# Reading a nanobody interface on a bacterial RNA methyltransferase

The target is an RNA methyltransferase from Flavobacterium, or possibly one domain of it. Its site combines a strand bearing Lys25 and Met27, the Phe28 loop, a hydrophobic patch around Val32 and Leu39, and a lysine-rich tail.

Target sequence: MPFDENNAQRIRTFLQHKEADFFEKKMFGGLVFMVDEKLCCGTRIDKKVGENLLLCRIDDKTYAEALERDDILPMPNAERPMKNYIFITENGWKRNQDLEFWLQKCLDFNPQAKSSKKK

Starting nanobody: QVQLVETGGGSVQAGDSLTLSCAASERIKNPFLIGWYRQVPGKEREPVAALEEQFGITNYADSVEGRFTISRDNAKNTMYLRMSSLKPEDTAVYYCAADDLYRRDEDGKYWGQGTQVTVSS

A model of the two together, with the target as the first chain:
Amino acid sequence: MPFDENNAQRIRTFLQHKEADFFEKKMFGGLVFMVDEKLCCGTRIDKKVGENLLLCRIDDKTYAEALERDDILPMPNAERPMKNYIFITENGWKRNQDLEFWLQKCLDFNPQAKSSKKK
Amino acid sequence: QVQLVETGGGSVQAGDSLTLSCAASERIKNPFLIGWYRQVPGKEREPVAALEEQFGITNYADSVEGRFTISRDNAKNTMYLRMSSLKPEDTAVYYCAADDLYRRDEDGKYWGQGTQVTVSS
């Protein structure tokens, strides 16, 4: 599985509790949650080490603060920089209070997030 | 509705190369995932290679990594799978698939009809 179903359920439960309007999209390497038709968060298993990652779409301030942490991986996008996206390594979200911190940051940013619908 | 058509399949010998093409009938407005899958009769369809468009990530199945290369030509609405160092185990029907970011999973991906690749020893 490109993602852990138990971890996906942790995210799903949080979004349901917040009464978010979301749907899920499976991808080759993981799962994303679309909130109000915008990418909000997701999860995937790092193929090389089997580590569970949390994908977060967050505001510029949260992103800058996150880069100071040891439990962060930058988004690999050599052709198109992906502003406002970060991966949290497993240690950074295994506790529920840490997961809820990150997911709340994602929900807080989501209204400002740019819709990518083609013009 | 987007339609995908694969071409480039055929019979080759072990060690040969082959390039598959997947032409889309129209541009996918908000590409999310574009990829190749393959199926051996009696087995489930398995992922081979994909471009995860929102992240700029290319993924390969372990069995093909280093031998296969996925690429895309947006001007032609066409995706490619270049397959090198082919093995008899690569024999399968190859399907291209595409997904739009705003298309829900219950609506399914767009799928091609498949192209046969046969690799003889």

Numbering is sequential along each chain, without antibody conventions. Nothing here is measured: all structures and outcomes are computed predictions.

Each candidate is made from, and compared with, the template, the best design so far. Substituted residues belong to the binder, and the residues they touch belong to the target.

## Candidate 1

In CDR3, Leu101 touches Met34, Tyr102 touches Met34, Glu37 and Lys117, and Arg103's backbone hydrogen-bonds to Lys25. Is Leu101→His + Tyr102→Glu + Arg103→Gln beneficial, detrimental or neutral?

Strongly detrimental, the prediction says, and no reliable pose emerges. Polar replacements may cover Met34 poorly, and Glu102 could repel the target's Glu37.

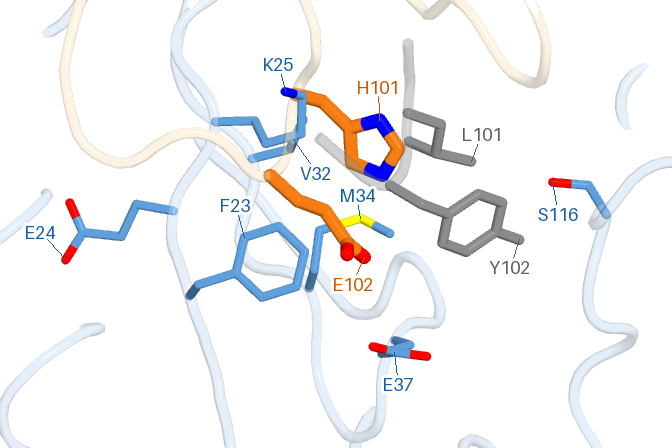
Tyr102→Glu and Leu101→His, overlaid on the template's pose near Met34 and Glu37, with old side chains gray, new ones orange and target residues blue. In every panel, a dashed line is a polar contact in that particular model; the text follows the consensus of the predictions, so the two can differ.

## Candidate 2

In CDR2, Glu53 lacks a steady partner, while Phe55 nestles among Met27, Val32, Leu39, Leu55, Met75 and Tyr85. Arg103 bonds to Lys25. Would Glu53→Gln + Phe55→Ala + Arg103→Thr be an upgrade?

No, a large predicted downgrade, with the binder's placement uncertain. Alanine may be too small for that hydrophobic pocket, though its effect is not isolated.

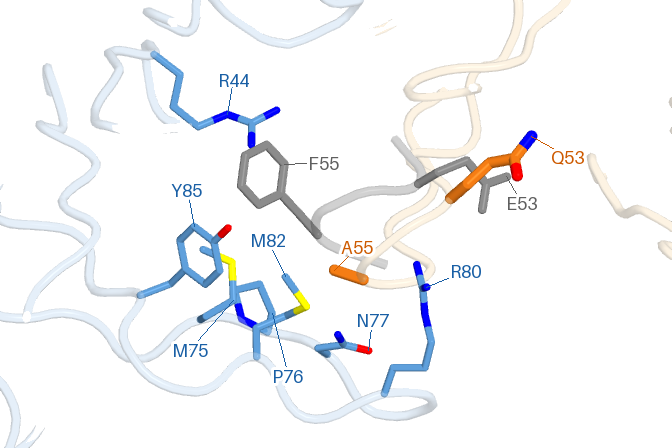
Phe55→Ala and Glu53→Gln, overlaid on the template's pose near Met75 and Tyr85.

## Candidate 3

CDR1's Phe32 rests on Lys25, Met27 and Val32, Phe55 fills its pocket, and Arg104 touches Phe23. With Phe32→Tyr + Phe55→Arg + Arg104→Lys, would binding suffer?

Yes, predicted binding suffers badly, and no pose is dependable. Burying arginine's charge among hydrophobic residues is a plausible cause.

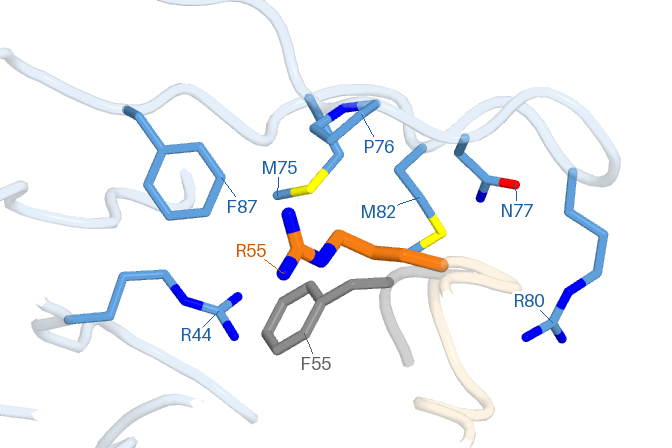
Phe55→Arg, overlaid on the template's pose near Arg44, Met75 and Phe87.

## Candidate 4

Gln54 touches Leu39, Phe55 occupies the pocket, and Glu106 has no steady contact. Does Gln54→Glu + Phe55→Val + Glu106→Ile make the association less stable?

No, the modelled association becomes more stable, and this is the new template. Ile106 lies against Glu24, Lys25, Lys26 and Leu31, pairing backbones with Lys26. Glu54 adds a hydrogen bond to Ser116. Val55 keeps only Tyr85, but the binder's Ile57 reaches Met75 and Phe87. These gains apparently outweigh the lost ring.

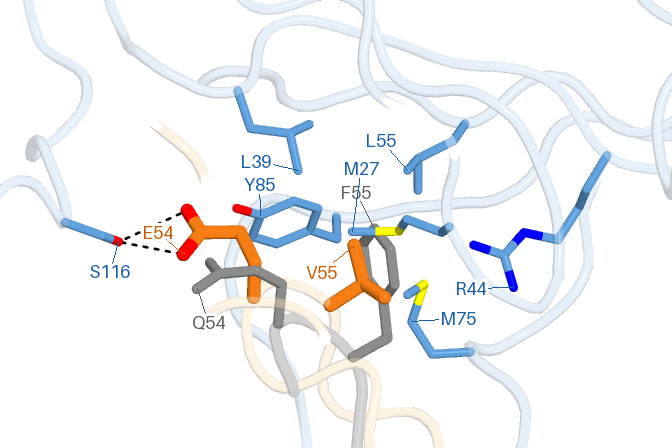
Phe55→Val and Gln54→Glu beside Leu39, Tyr85 and Ser116.

## Candidate 5

Lys29 touches Lys119, Thr58 grazes Asn77, and Arg104 touches Phe23 while forming a salt bridge with Asp21. Does Lys29→Pro + Thr58→Leu + Arg104→Lys count as beneficial, detrimental or neutral?

Detrimental in the model. Leu58 pairs backbones with Asn77 and touches Glu79, but Pro29 only brushes Lys118 and Lys104 loses Asp21. The binder's Ile106 also loses its backbone bond to Lys26, which may help tip the balance.

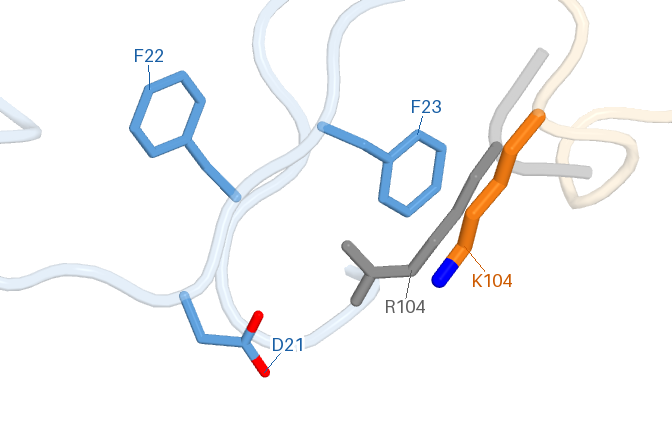
Arg104→Lys beside Asp21 and Phe23.

## Candidate 6

Pro31 has no steady partner. Tyr102 touches Met34 and Glu37 and bonds to the Ser116 and Lys117 backbones, while Arg104 holds Asp21 and Phe23. Would swapping in Pro31→Leu + Tyr102→Ser + Arg104→Lys be an upgrade?

Yes, a predicted upgrade, and all three carry forward. Neither Leu31 nor Ser102 makes steady contact, but Lys104 now forms a salt bridge with Glu37, perhaps using room the tyrosine vacates. The binder's Phe32 and Leu33 also regain Val32 and Phe28, respectively.

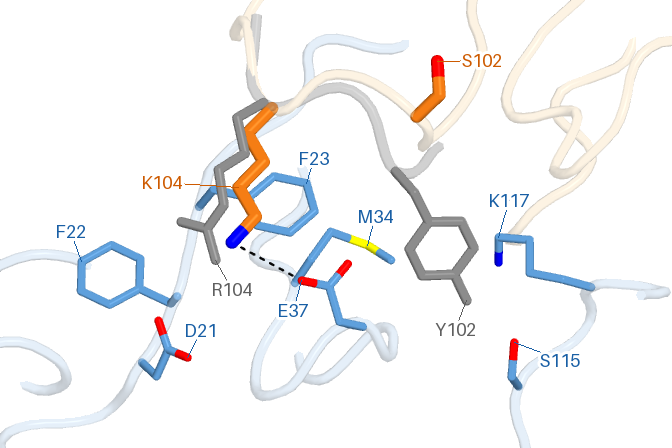
Tyr102→Ser and Arg104→Lys near Phe23, Met34 and Glu37.

## Candidate 7

Lys29 now lacks a steady partner, Thr58 skims Asn77, and Asp105's backbone bonds to Lys25. Would binding suffer from Lys29→Pro + Thr58→Leu + Asp105→Glu?

No, it is expected to hold steady, so the template stays. Leu58 again engages Asn77 and Glu79, Glu105 keeps the backbone bond, and Pro29 has no steady contact. The binder's Glu53 bonds to Arg80 but nears the like-charged Glu79, possibly offsetting the gains.

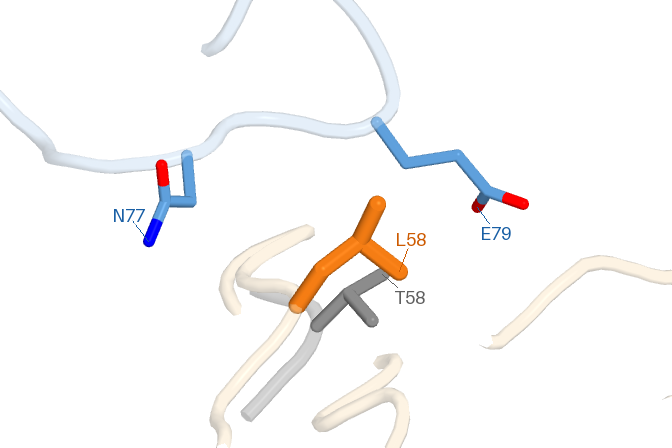
Thr58→Leu beside Asn77 and Glu79.

## Candidate 8

Glu54 touches Leu39 and bonds to Tyr85 and Ser116, Val55 touches Met27, and Ile106 lies along the Lys26 strand. Does Glu54→Leu + Val55→Phe + Ile106→Ser destabilize the association?

Yes, the computed association is far less stable. Phe55 refills the pocket, but Leu54 loses the hydrogen bonds and the binder's Ile57 leaves Met75 and Phe87. Ser106 keeps its backbone pairing but packs only against Glu24. A filled pocket seemingly cannot repay these losses.

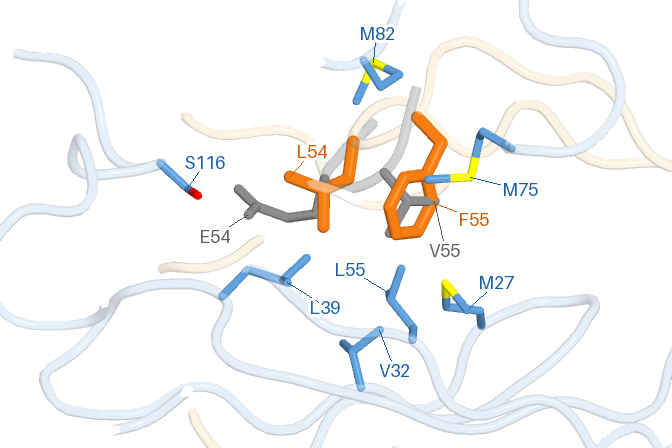
Val55→Phe and Glu54→Leu among Met27, Leu39 and Met75.

## Candidate 9

Leu33 covers Met27 and Phe28, Glu54 bonds to Tyr85 and Ser116, and Ile106 pairs with Lys26. Which describes Leu33→Met + Glu54→Phe + Ile106→Ser: beneficial, detrimental or neutral?

Detrimental, by a wide predicted margin. Met33 keeps leucine's partners, but Phe54 trades hydrogen bonds for packing on Met34 and Ser116, and Ser106 only grazes Lys26. Serine is probably too small to cover this strand.

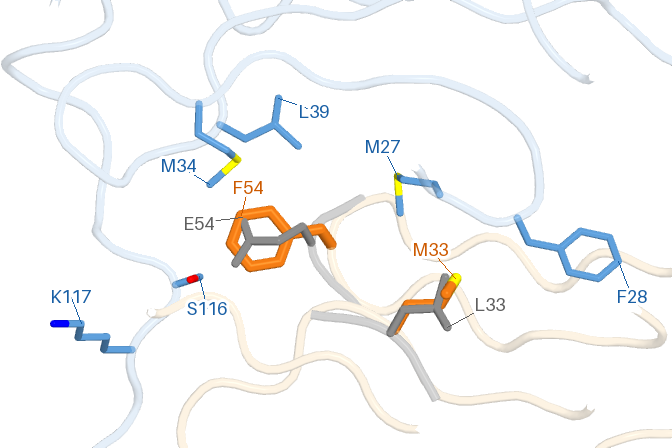
Glu54→Phe and Leu33→Met near Met27, Phe28, Met34 and Ser116.

## Candidate 10

Phe32 spans Lys25, Lys26, Met27 and Val32, Thr58 brushes Asn77, and Asp105 bonds to Lys25. Is Phe32→Asn + Thr58→Val + Asp105→Asn an upgrade?

No, a steep modelled downgrade. Val58 touches Glu79 and Asn105 keeps its bond, but Asn32 loses steady contact and the binder's Leu33 leaves Met27 and Phe28. The ring probably anchors this part of CDR1.

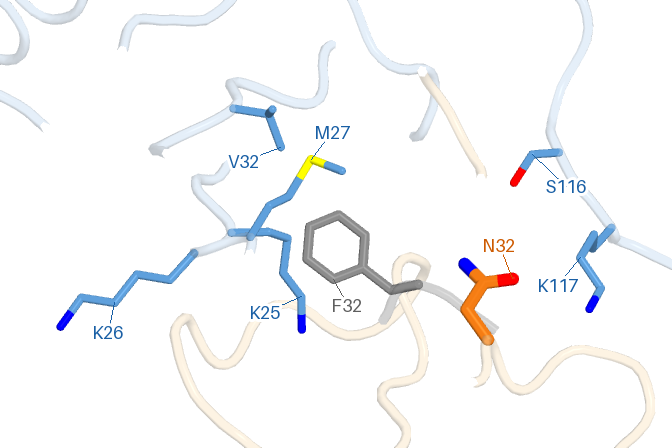
Phe32→Asn beside Lys25, Met27 and Val32.

## Candidate 11

Ile57 rests on Met75 and Phe87, Ile106 on the Lys26 strand and Leu31, and Gly108 just reaches Lys25. If Ile57→Glu + Ile106→Leu + Gly108→Ala were made, would binding suffer?

Yes, severely, according to the prediction. Glu57 gives up Phe87 and forms a salt bridge with Arg44, which the binder's Glu52 loses. Leu106 drops Leu31 and the backbone pairing, and Ala108 has no steady partner. Isoleucine's β-branching may better suit a strand-like conformation at 106.

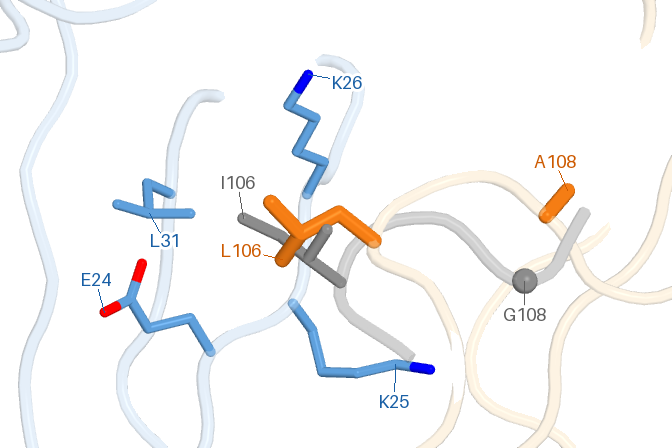
Ile106→Leu and Gly108→Ala beside Lys25, Lys26 and Leu31.

## Candidate 12

Asn30 touches Lys117, Asn59 touches Phe28, and Arg103's backbone bonds to Lys25. Does Asn30→Phe + Asn59→Leu + Arg103→Ile make the complex less stable?

Yes, much less stable in the model. All three keep their partners, and Phe30 adds Ser116. The binder's Phe32 loses Lys26, but the contacts hardly explain so large a drop.

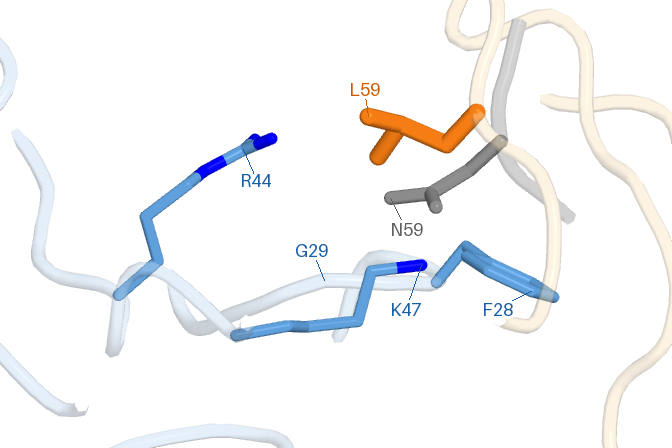
Asn59→Leu near Phe28, Arg44 and Lys47.

## Candidate 13

Leu33 covers Met27 and Phe28, Gly56 skims Asn77 and Met82, and Asp100's backbone bonds to Lys25. Is Leu33→Phe + Gly56→Ser + Asp100→Leu beneficial, detrimental or neutral?

The prediction is heavily detrimental. Ser56 packs against Met82 and Leu100 keeps its bond, but Phe33 leaves both partners and only grazes Lys26. The ring may be too bulky to fit where leucine sits.

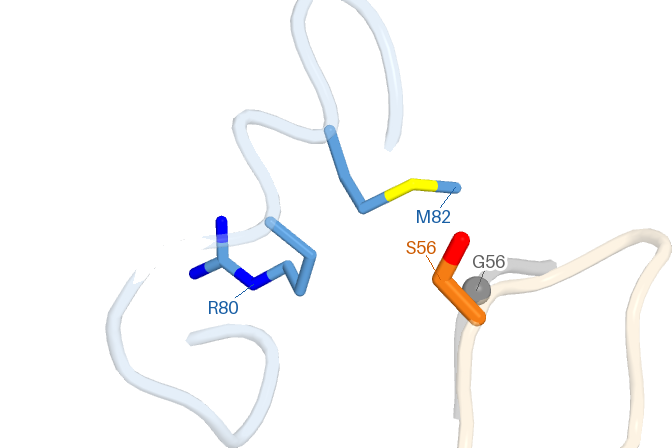
Gly56→Ser beside Arg80 and Met82.

## Candidate 14

Thr58 grazes Asn77, Asp105 bonds to Lys25, and Lys109 has no steady partner. Would Thr58→Leu + Asp105→Glu + Lys109→Leu upgrade binding?

Yes, predicted binding improves, making this the template. Leu58 bonds to Asn77 through its backbone and, with the binder's Leu51, packs against Glu79. Glu105 keeps its bond, and Leu109 makes no steady contact. Candidate 7 gains similar contacts without improving, so leucine at 109, or lysine rather than proline at 29, probably matters in a way the contacts do not reveal.

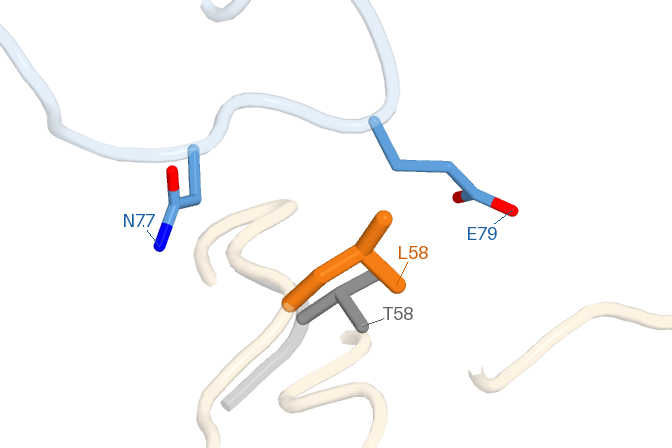
Thr58→Leu beside Asn77 and Glu79.

## Candidate 15

Glu53 forms a salt bridge with Arg80, Leu58 holds Asn77 and Glu79, and Lys104 holds Phe23 and Glu37. Would binding suffer with Glu53→Asp + Leu58→Ile + Lys104→Arg?

Yes, computed binding falls sharply. Asp53 has no steady contact, Ile58 only brushes Asn77, and Arg104 trades Glu37 for Asp21 and the Phe22 backbone. Though chemically conservative, the shorter acid and earlier branch probably loosen the grip on the Asn77–Arg80 loop.

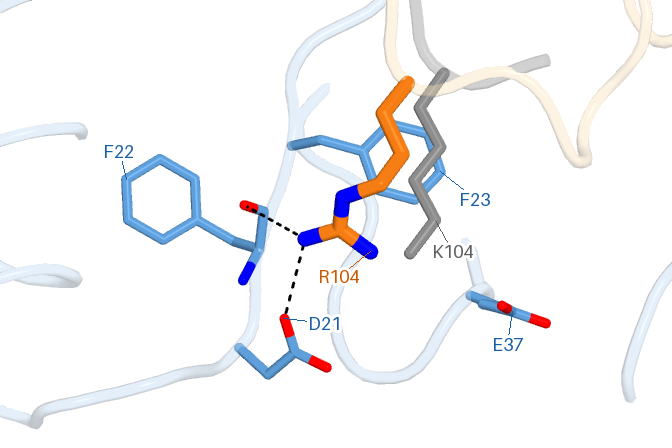
Lys104→Arg among Asp21, Phe22, Phe23 and Glu37.

## Candidate 16

Asp99, Leu101 and Arg103 all meet Lys25, by salt bridge, packing and backbone bond respectively, and Leu101 also covers Met34. Does Asp99→His + Leu101→Gly + Arg103→Lys destabilize the association?

Yes, predicted stability drops greatly, leaving no trustworthy pose. Removing both Lys25's counter-charge and its hydrophobic cover probably unseats CDR3.

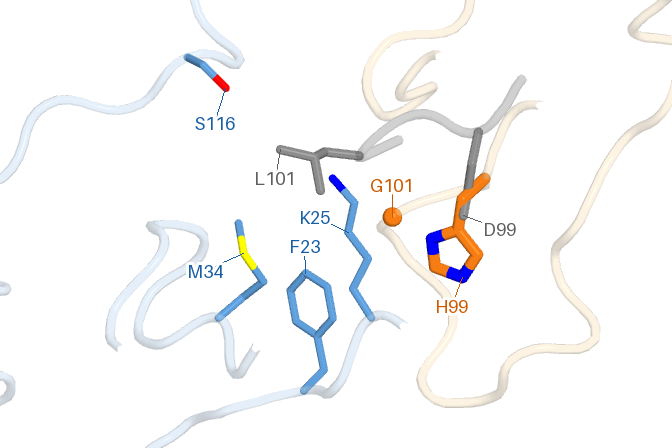
Leu101→Gly and Asp99→His beside Lys25 and Met34.

## Candidate 17

Phe32 spans Lys25 to Met27 and Val32, Leu51 touches Glu79, and Gly56 pairs backbones with Glu79. Does Phe32→Arg + Leu51→Tyr + Gly56→Ser prove beneficial, detrimental or neutral?

Highly detrimental in the model, which cannot place the binder with confidence. Arginine would bring positive charge beside the target's Lys25 and Lys26, though the other substitutions may contribute.

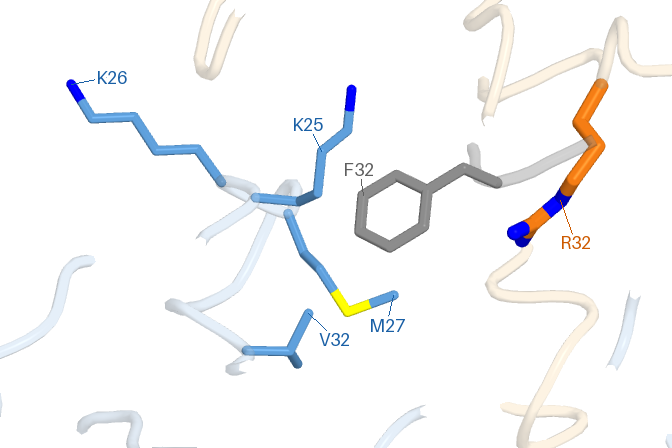
Phe32→Arg, overlaid on the template's pose near Lys25, Lys26 and Met27.

## Candidate 18

Ala50 touches Phe28, and Ile57 touches Met75, Pro76 and Phe87. Glu52 bonds to the Phe28 and Gly29 backbones and forms a salt bridge with Arg44. Is Ala50→Trp + Glu52→Ile + Ile57→Tyr an upgrade?

No, a major predicted downgrade. Trp50 and Tyr57 keep the same partners, but Ile52 only packs against Met27. A hydrocarbon side chain cannot replace the carboxylate's polar bonds, which likely accounts for much of the loss.

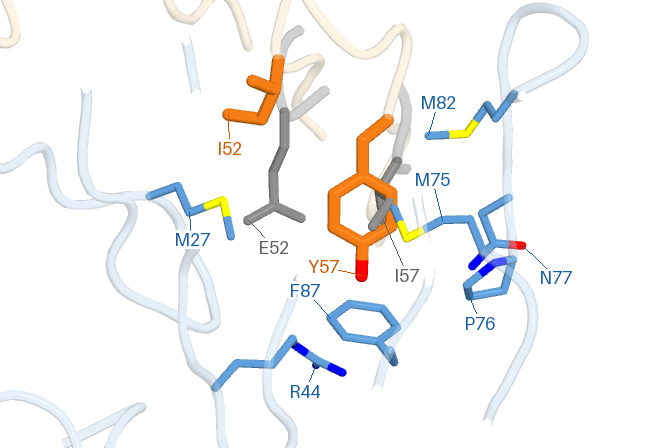
Ile57→Tyr and Glu52→Ile near Met27, Arg44, Met75 and Phe87.

## Candidate 19

Glu52 holds the Phe28 loop and Arg44, Ile57 covers Met75, Pro76 and Phe87, and Arg103 bonds to Lys25. Would Glu52→Phe + Ile57→Gln + Arg103→Gln make binding suffer?

Yes, it is expected to suffer greatly. Phe52 touches Met27 and Phe28 without polar bonds, Gln57 keeps only Met75, and Gln103 retains its bond. The binder's Phe32 and Leu33 also leave Met27, suggesting that Glu52 helps seat neighbouring CDR1.

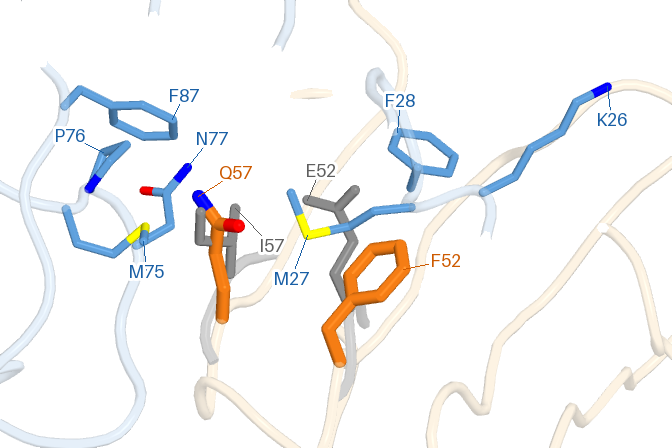
Ile57→Gln and Glu52→Phe near Met27, Phe28, Met75 and Phe87.

## What does this target want from a binder?

The best design is candidate 14, which also inherits the substitutions of candidates 4 and 6. Its predicted binding is far better than the starting nanobody's, and its interface is confidently modelled.

Final sequence: QVQLVETGGGSVQAGDSLTLSCAASERIKNLFLIGWYRQVPGKEREPVAALEEEVGILNYADSVEGRFTISRDNAKNTMYLRMSSLKPEDTAVYYCAADDLSRKEIDGLYWGQGTQVTVSS

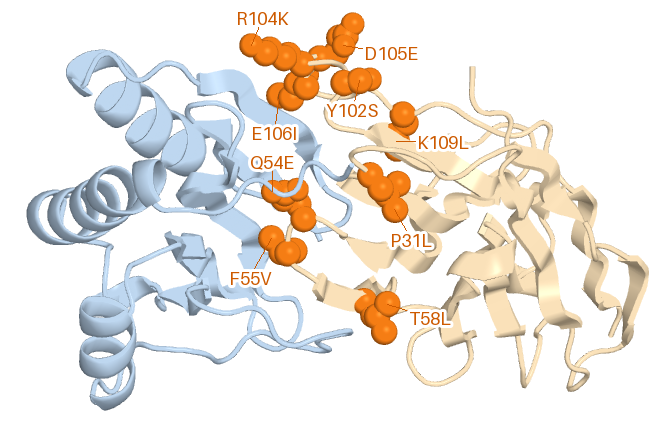
The final complex, with the target pale blue, the binder pale orange and side chains that differ from the start as orange spheres.

Because substitutions come in groups, preferences at single positions are inferences. Along the target's Lys25–Phe28 stretch, the predictions favor hydrophobic cover from the binder's Phe32, Leu33, Leu101 and β-branched Ile106. They also favor complementary charges, with the binder's Asp99 facing Lys25 and its Lys104 facing Glu37.

In CDR2, they favor glutamates at 52, 53 and 54, reaching the target's Arg44 and Phe28 loop, Arg80, and Ser116 respectively. Modest hydrophobic side chains complete the loop: valine suffices at 55 alongside Ile57, which covers the target's Met75 and Phe87, while Gly56 and Leu58 bond through their backbones to its Glu79 and Asn77.

The predictions argue against charge at binder positions 32, 55 and 57, hydrophobic replacements for Glu52 or Glu54, a ring at 33, and serine at 106. Extra contacts alone are a poor guide, since the favored design gives up large aromatic side chains at both 55 and 102.